# Mutating a nanobody against a VOC domain-containing protein

An alanine near the end of a helix sits at the centre of this site on the target, a VOC domain-containing protein. It offers little more than a methyl group, yet several nanobody side chains gathered around it. The structures and binding effects described here came from computation, and none was measured.

Target sequence: MTQYPRTFSHIGLSVPNVDAAVEFYSKVMGFYVIMPPTDVTEDDSDIGVMCTDVFGPEWRKLRIAHMATGDRVGIELFEFDGNYPPENNMDFRRNGTFHFCIQDPDVEGLVQKIVAAGGKQRMPIRYYYPGEKPYRMVYVEDPFGIVFELYSHSYELTYSSGAYNS

Starting nanobody: QVQLQESGGGLVQPGGSLRLSCIASGRTDSIIAMGWFRQVPGKERTFVSGITWSDDGTYYVNSVKGRFTISRDRAKNTVYLQMNSLKPEDTAVYYCAAVVEGEVDFYWGQGTQVTVSS

In silico complex, binder last:
Amino acid sequence: MTQYPRTFSHIGLSVPNVDAAVEFYSKVMGFYVIMPPTDVTEDDSDIGVMCTDVFGPEWRKLRIAHMATGDRVGIELFEFDGNYPPENNMDFRRNGTFHFCIQDPDVEGLVQKIVAAGGKQRMPIRYYYPGEKPYRMVYVEDPFGIVFELYSHSYELTYSSGAYNS
Amino acid sequence: QVQLQESGGGLVQPGGSLRLSCIASGRTDSIIAMGWFRQVPGKERTFVSGITWSDDGTYYVNSVKGRFTISRDRAKNTVYLQMNSLKPEDTAVYYCAAVVEGEVDFYWGQGTQVTVSS
Repeated sequence: MTQYPRTFSHIGLSVPNVDAAVEFYSKVMGFYVIMPPTDVTEDDSDIGVMCTDVFGPEWRKLRIAHMATGDRVGIELFEFDGNYPPENNMDFRRNGTFHFCIQDPDVEGLVQKIVAAGGKQRMPIRYYYPGEKPYRMVYVEDPFGIVFELYSHSYELTYSSGAYNS
Repeated sequence: QVQLQESGGGLVQPGGSLRLSCIASGRTDSIIAMGWFRQVPGKERTFVSGITWSDDGTYYVNSVKGRFTISRDRAKNTVYLQMNSLKPEDTAVYYCAAVVEGEVDFYWGQGTQVTVSS
């Protein structure tokens, strides 16, 4: 059997307010809405049963929105019942996903918009080949404390030139 | 070295209006965004509104949309927050914030009290 490389489909983000998150990711990040915020309840419907298989019992209700990036990768925004702590999700010593990255050639301009919208810049913008290449990166937070990176250039280009050899 | 000075706070009845001002001084050439946060005693500061310096993009927390308007006077390095249809929930100390290119930490003003009560 011939094996084929799989493609990256989507990520899910847990957010305290899905309406505010849709606005941030559309207005600031330029993602577009596939499906606007929609209520889902723990019931015997097909979607209710599927969600119970995923989350276990007593999730009670959620709101979900579906968005897409410029490269058609999906962004699922989930709002669950309950209180969300204001802590950021940079727990890099816990097993699991701790960031994602979005590419924009104008990293500096996007940082301005993120911060003006209530996000945070977590570090100075850094170069991967100082004085040699324009490849830049930075870690930021969305307004809800979700950590992600910005890259000025593609992942492959950034790392194919010996980034750790300096 | 950016200094921020807020003004315009006060006591107002529900449904009333206030206009906050924030003047930036010092090394203002590197400011890339300014905005407003608010804080209720015992809680963290939370974002209210922001404006980008390069393209005048404006941003608001959902609870103030349609009621608050952020604007600026670039020549005076001043940002304003016009607060209309005020509610008791808007009661807080309002802080001006400035973001400087290349710096991670915000610059903050001293805060101005806004109280909305009947």

Nanobody numbering is sequential along the chain. That alanine, target Ala116, was contacted by nanobody Ala33, Phe47 and Tyr59. CDR1 and CDR2 met target Gln112 on the same helix, CDR3 reached Val115 and the loop beyond, and nanobody Lys65 formed a salt bridge with Glu23 on another target helix. Each mutant was compared with the template, meaning the best design up to that point.

## I51N

With I51N, predicted binding was essentially unchanged, and the template stayed as it was. Ile51 in CDR2 only grazed target Ala116, as did the asparagine. Swapping a hydrophobic side chain for a polar one probably mattered little because it contributed so little to the interface.

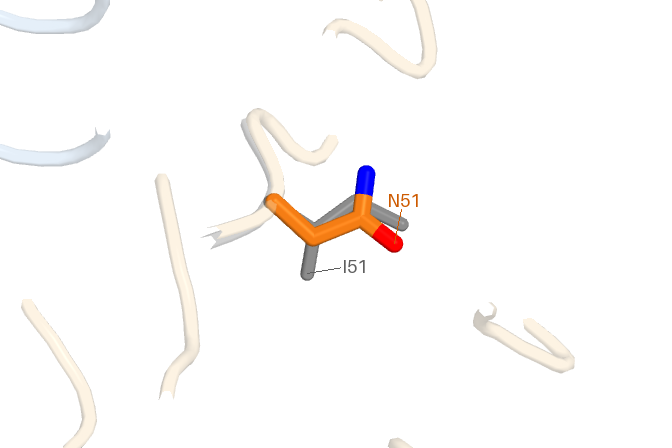
Close-up of I51N, with the old side chain gray and the new one orange; target residues are blue in these views, but none is near enough to appear here. Only one of the repeated predictions is pictured each time, with dashes for its possible hydrogen bonds; the discussion ignores those that don't recur across predictions.

## G50L

G50L sharply reduced predicted binding and was discarded. Gly50 in CDR2 lay in marginal contact with target Ala116, and the leucine mutant could not be placed reliably on the target. Glycine's lack of a side chain may be what let the helix approach so closely.

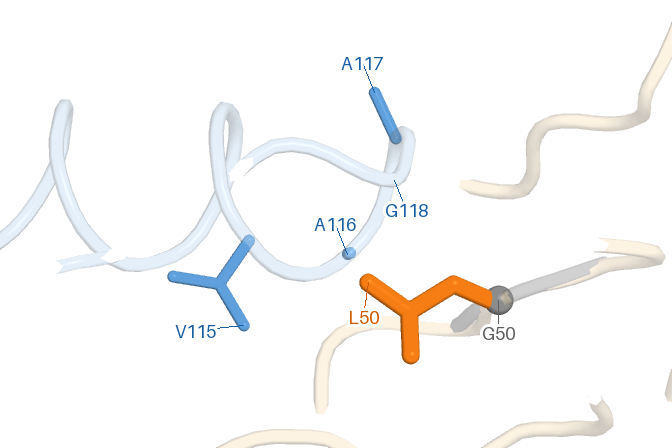
G50L laid onto the template's pose, beside target Val115, Ala116, Ala117 and Gly118.

## Y59W

Y59W was predicted to be strongly deleterious, so Tyr59 remained. This CDR2 tyrosine bridged the target's helices, packing against Lys27 and Val28 on one and Ala116 and Ala117 on the other. Tryptophan gave no dependable pose, perhaps because its larger ring system suited that space poorly.

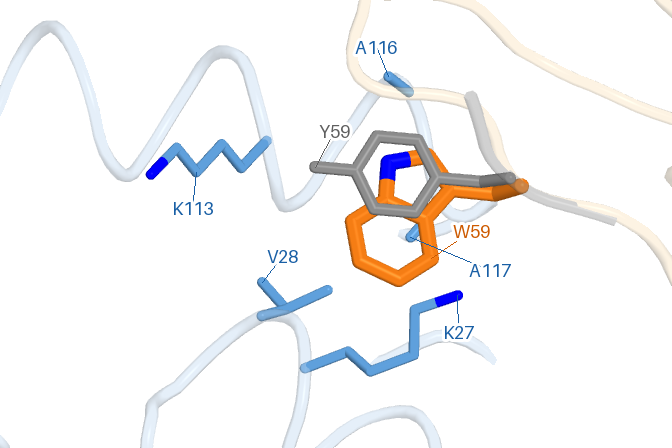
Y59W with target Lys27, Val28, Lys113, Ala116 and Ala117.

## I51P

Predicted affinity fell steeply with I51P, which was dropped. The isoleucine's faint touch on target Ala116 gave way to an uncertain binding mode. Since asparagine was tolerated here, the likely problem was the backbone: proline removes an amide hydrogen and restricts the strand leading into the CDR2 loop.

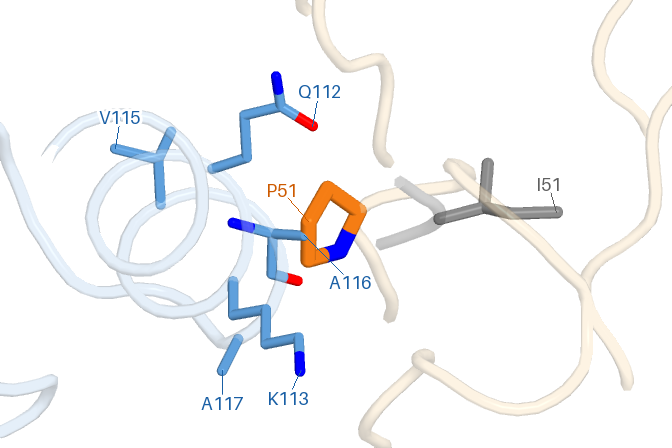
I51P superposed on the template's pose, near target Gln112, Lys113, Val115, Ala116 and Ala117.

## Y59F

Y59F greatly reduced predicted binding and was not kept. Phenylalanine preserved the ring that had rested between the target's helices, yet no convincing complex emerged. This suggested a role for the tyrosine hydroxyl, although the packing contacts alone did not reveal one.

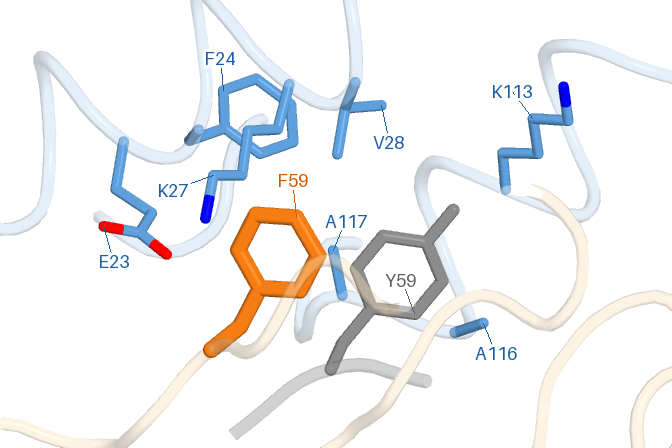
Y59F among target Glu23, Phe24, Lys27, Val28, Lys113, Ala116 and Ala117.

## A33T

A33T improved predicted binding, and this mutant became the template. In CDR1, threonine packed against target Ala116 just as alanine had, and its modest extra bulk may have made the fit snugger. CDR3 contacts also shifted: nanobody Val104 gained target Gln121, while nanobody Val99 lost target Val115.

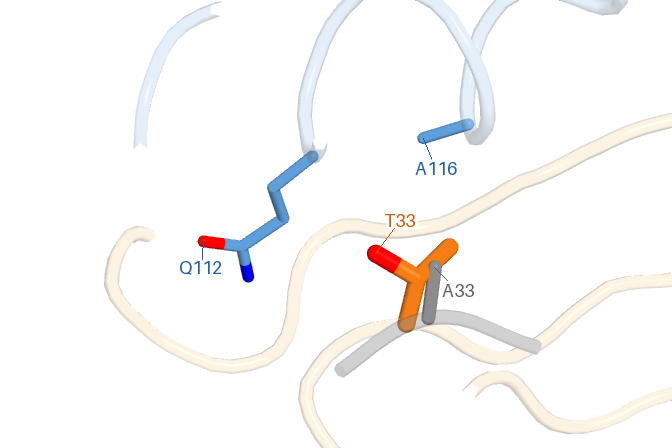
A33T beside target Gln112 and Ala116.

## V104Y

Predicted affinity decreased with V104Y, so the valine stayed. Val104 in CDR3 lay against Gln121, Met123 and Pro124 of the target loop, and tyrosine kept these while adding Arg122. The wider contact did not explain the loss; possibly a compact side chain sat more comfortably on this loop.

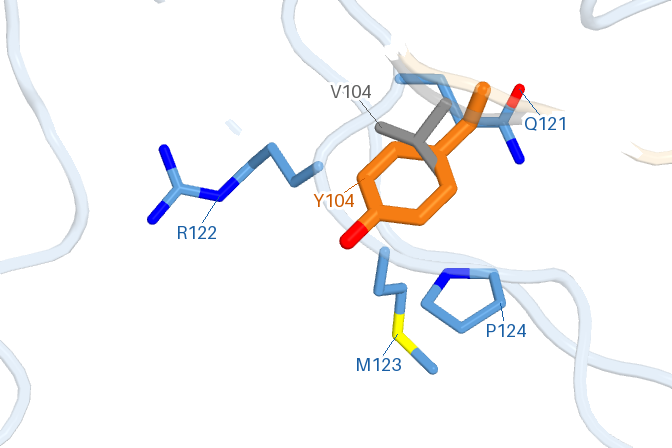
V104Y against target Gln121, Arg122, Met123 and Pro124.

## W53Q and S54P

Together, W53Q and S54P were predicted to be beneficial, and both entered the template. Trp53 and Ser54 in CDR2 had only brushed target Gln112 in the preceding template. Gln53 now made a backbone hydrogen bond to it, Pro54 had no persistent target contact, and nanobody Thr52 lost its packing on target Lys113. The new bond or a stiffer loop could have helped, but the mutations' contributions could not be separated.

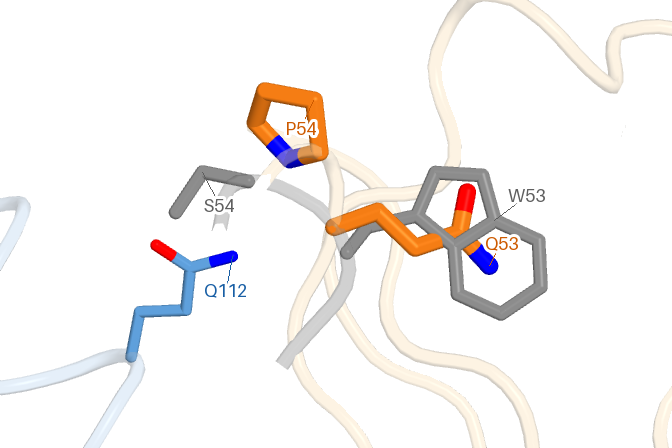
W53Q and S54P near target Gln112.

## I32T

I32T was predicted to be roughly neutral and was not adopted. Ile32 in CDR1 both packed against target Gln112 and made a backbone hydrogen bond to it, whereas threonine kept only the packing. The contacts left unexplained why losing that bond cost so little.

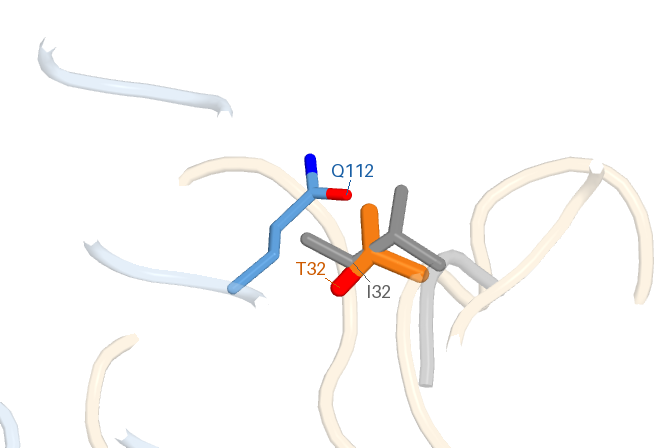
I32T next to target Gln112.

## G50V and Y59V

Combining G50V with Y59V cut predicted binding drastically, and neither was carried forward. The mutant had no reliable pose. Valine added bulk where Gly50 had skimmed target Ala116, and it also replaced the ring that spanned the target's helices. Other single mutations had been damaging at both positions, so either change might have sufficed.

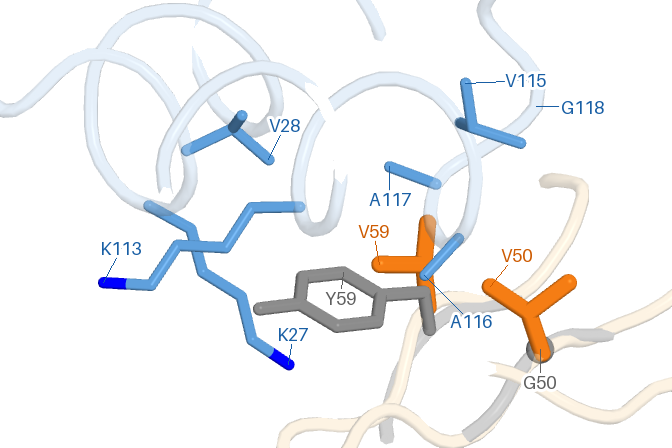
G50V and Y59V laid onto the template's pose, with target Lys27, Val28, Lys113 and Val115 through Gly118.

## Y59F on the updated template

In this background, Y59F again caused a large decrease in predicted affinity and was set aside. Tyr59 still packed against target Lys27, Val28, Ala116 and Ala117, while the phenylalanine mutant could not be positioned with confidence. The mutations acquired since had apparently not eased the need for the hydroxyl.

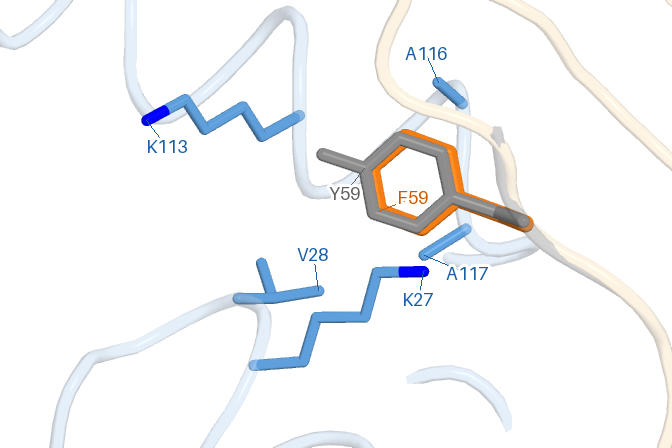
Y59F superposed on the template's pose, with target Lys27, Val28, Lys113, Ala116 and Ala117.

## V104L and F106L

The CDR3 pair V104L and F106L was predicted to be highly deleterious, leaving the template unaltered. Val104 had lain on the target loop and Phe106 against target Val115, but the double mutant found no well-defined pose. Both positions stayed hydrophobic, which pointed to shape as the issue, though neither mutation could be singled out.

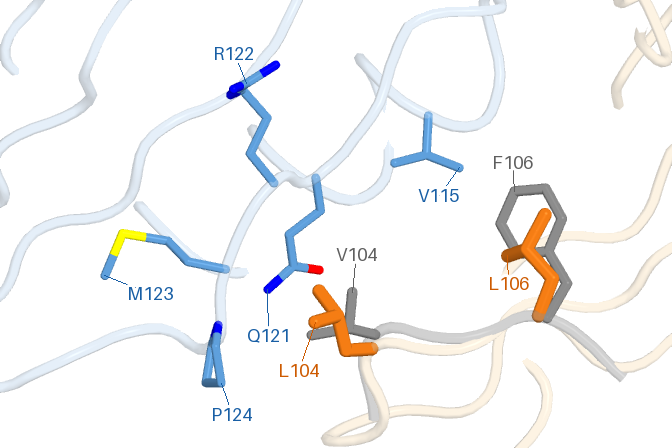
V104L and F106L with target Val115 and Gln121 through Pro124.

## Q53L

Predicted affinity increased with Q53L, which joined the template. Leucine kept the backbone hydrogen bond that Gln53 had made to target Gln112, so the glutamine's side-chain amide appeared dispensable. No new contact accounted for the gain.

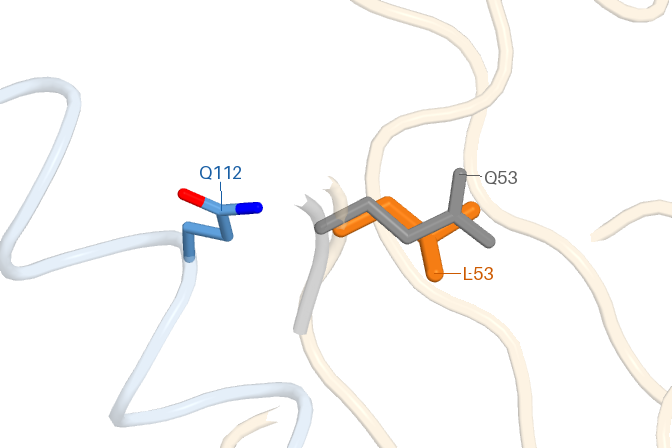
Q53L beside target Gln112.

## Y59L

Y59L left predicted binding much reduced, and tyrosine was retained. With leucine replacing the ring between target Lys27, Val28, Ala116 and Ala117, the pose became uncertain. As with phenylalanine and tryptophan, hydrophobic bulk seemed an inadequate substitute for tyrosine's particular shape and hydroxyl.

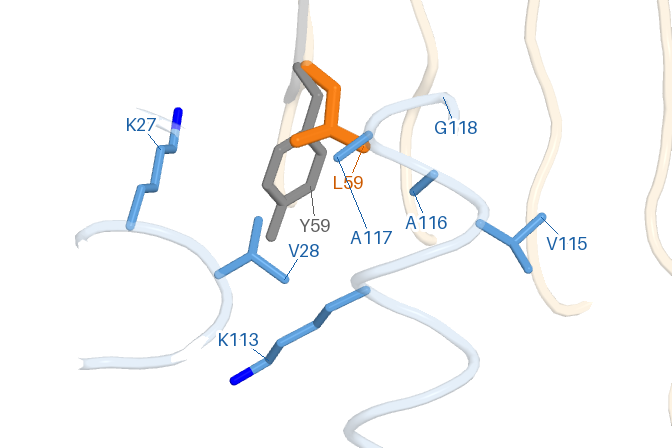
Y59L laid onto the template's pose, with target Lys27, Val28, Lys113 and Val115 through Gly118.

## T33L

For T33L, predicted binding dropped heavily, and the threonine stayed. Thr33 had packed against target Ala116, whereas leucine yielded no trustworthy complex. Given that alanine and threonine both fitted, the longer side chain probably exceeded the room available against the helix.

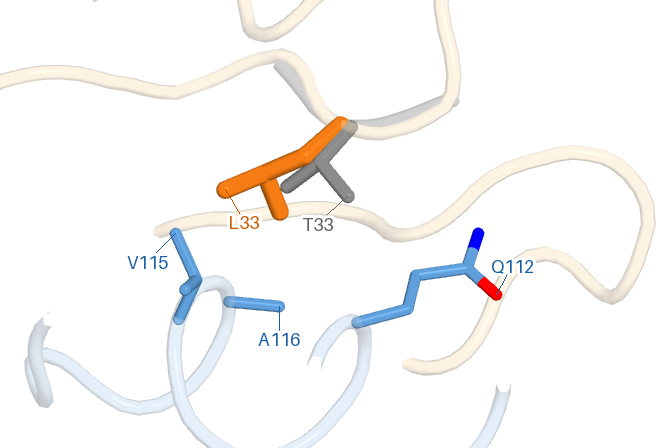
T33L superposed on the template's pose, near target Gln112, Val115 and Ala116.

## The final design

The best design was the Q53L mutant, which differed from the starting nanobody by A33T, W53L and S54P. Its predicted binding was greatly improved over the start, and its interface was modelled with confidence.

Final nanobody: QVQLQESGGGLVQPGGSLRLSCIASGRTDSIITMGWFRQVPGKERTFVSGITLPDDGTYYVNSVKGRFTISRDRAKNTVYLQMNSLKPEDTAVYYCAAVVEGEVDFYWGQGTQVTVSS

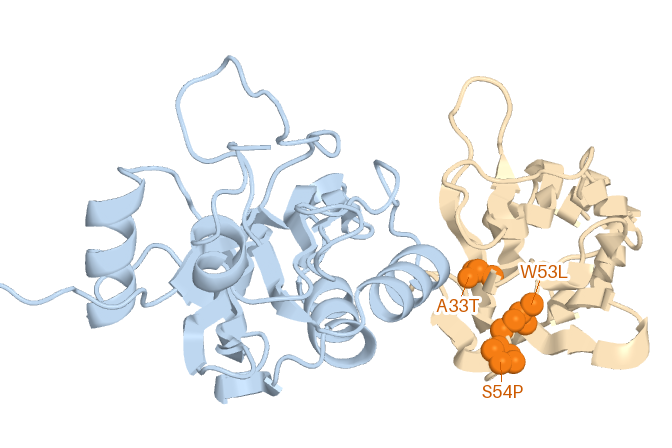
The whole final complex, with the target pale blue, the nanobody pale orange and the side chains that differ from the start as orange spheres.

## What this target wants from a binder

The predictions favored a close fit around target Ala116. Nanobody Tyr59 bridged the helices, and every replacement tried there sharply reduced predicted binding. Nearby, the preference was for small residues: glycine at position 50 and threonine at 33, with leucine to be avoided at both. Position 51 tolerated asparagine but not proline.

Near target Gln112, the predictions favored Leu53, with its backbone hydrogen bond, in a loop that also carried Pro54, while position 32 accepted isoleucine or threonine. In CDR3, they favored compact Val104 over tyrosine on the target loop, and keeping Val104 and aromatic Phe106 rather than changing both to leucine. Nanobody Phe47 against target Ala116 through Gly118, the backbone hydrogen bond from nanobody Thr58 to target Lys27, and the salt bridge from nanobody Lys65 to target Glu23 were present in both the starting and final models, but mutation never tested their importance.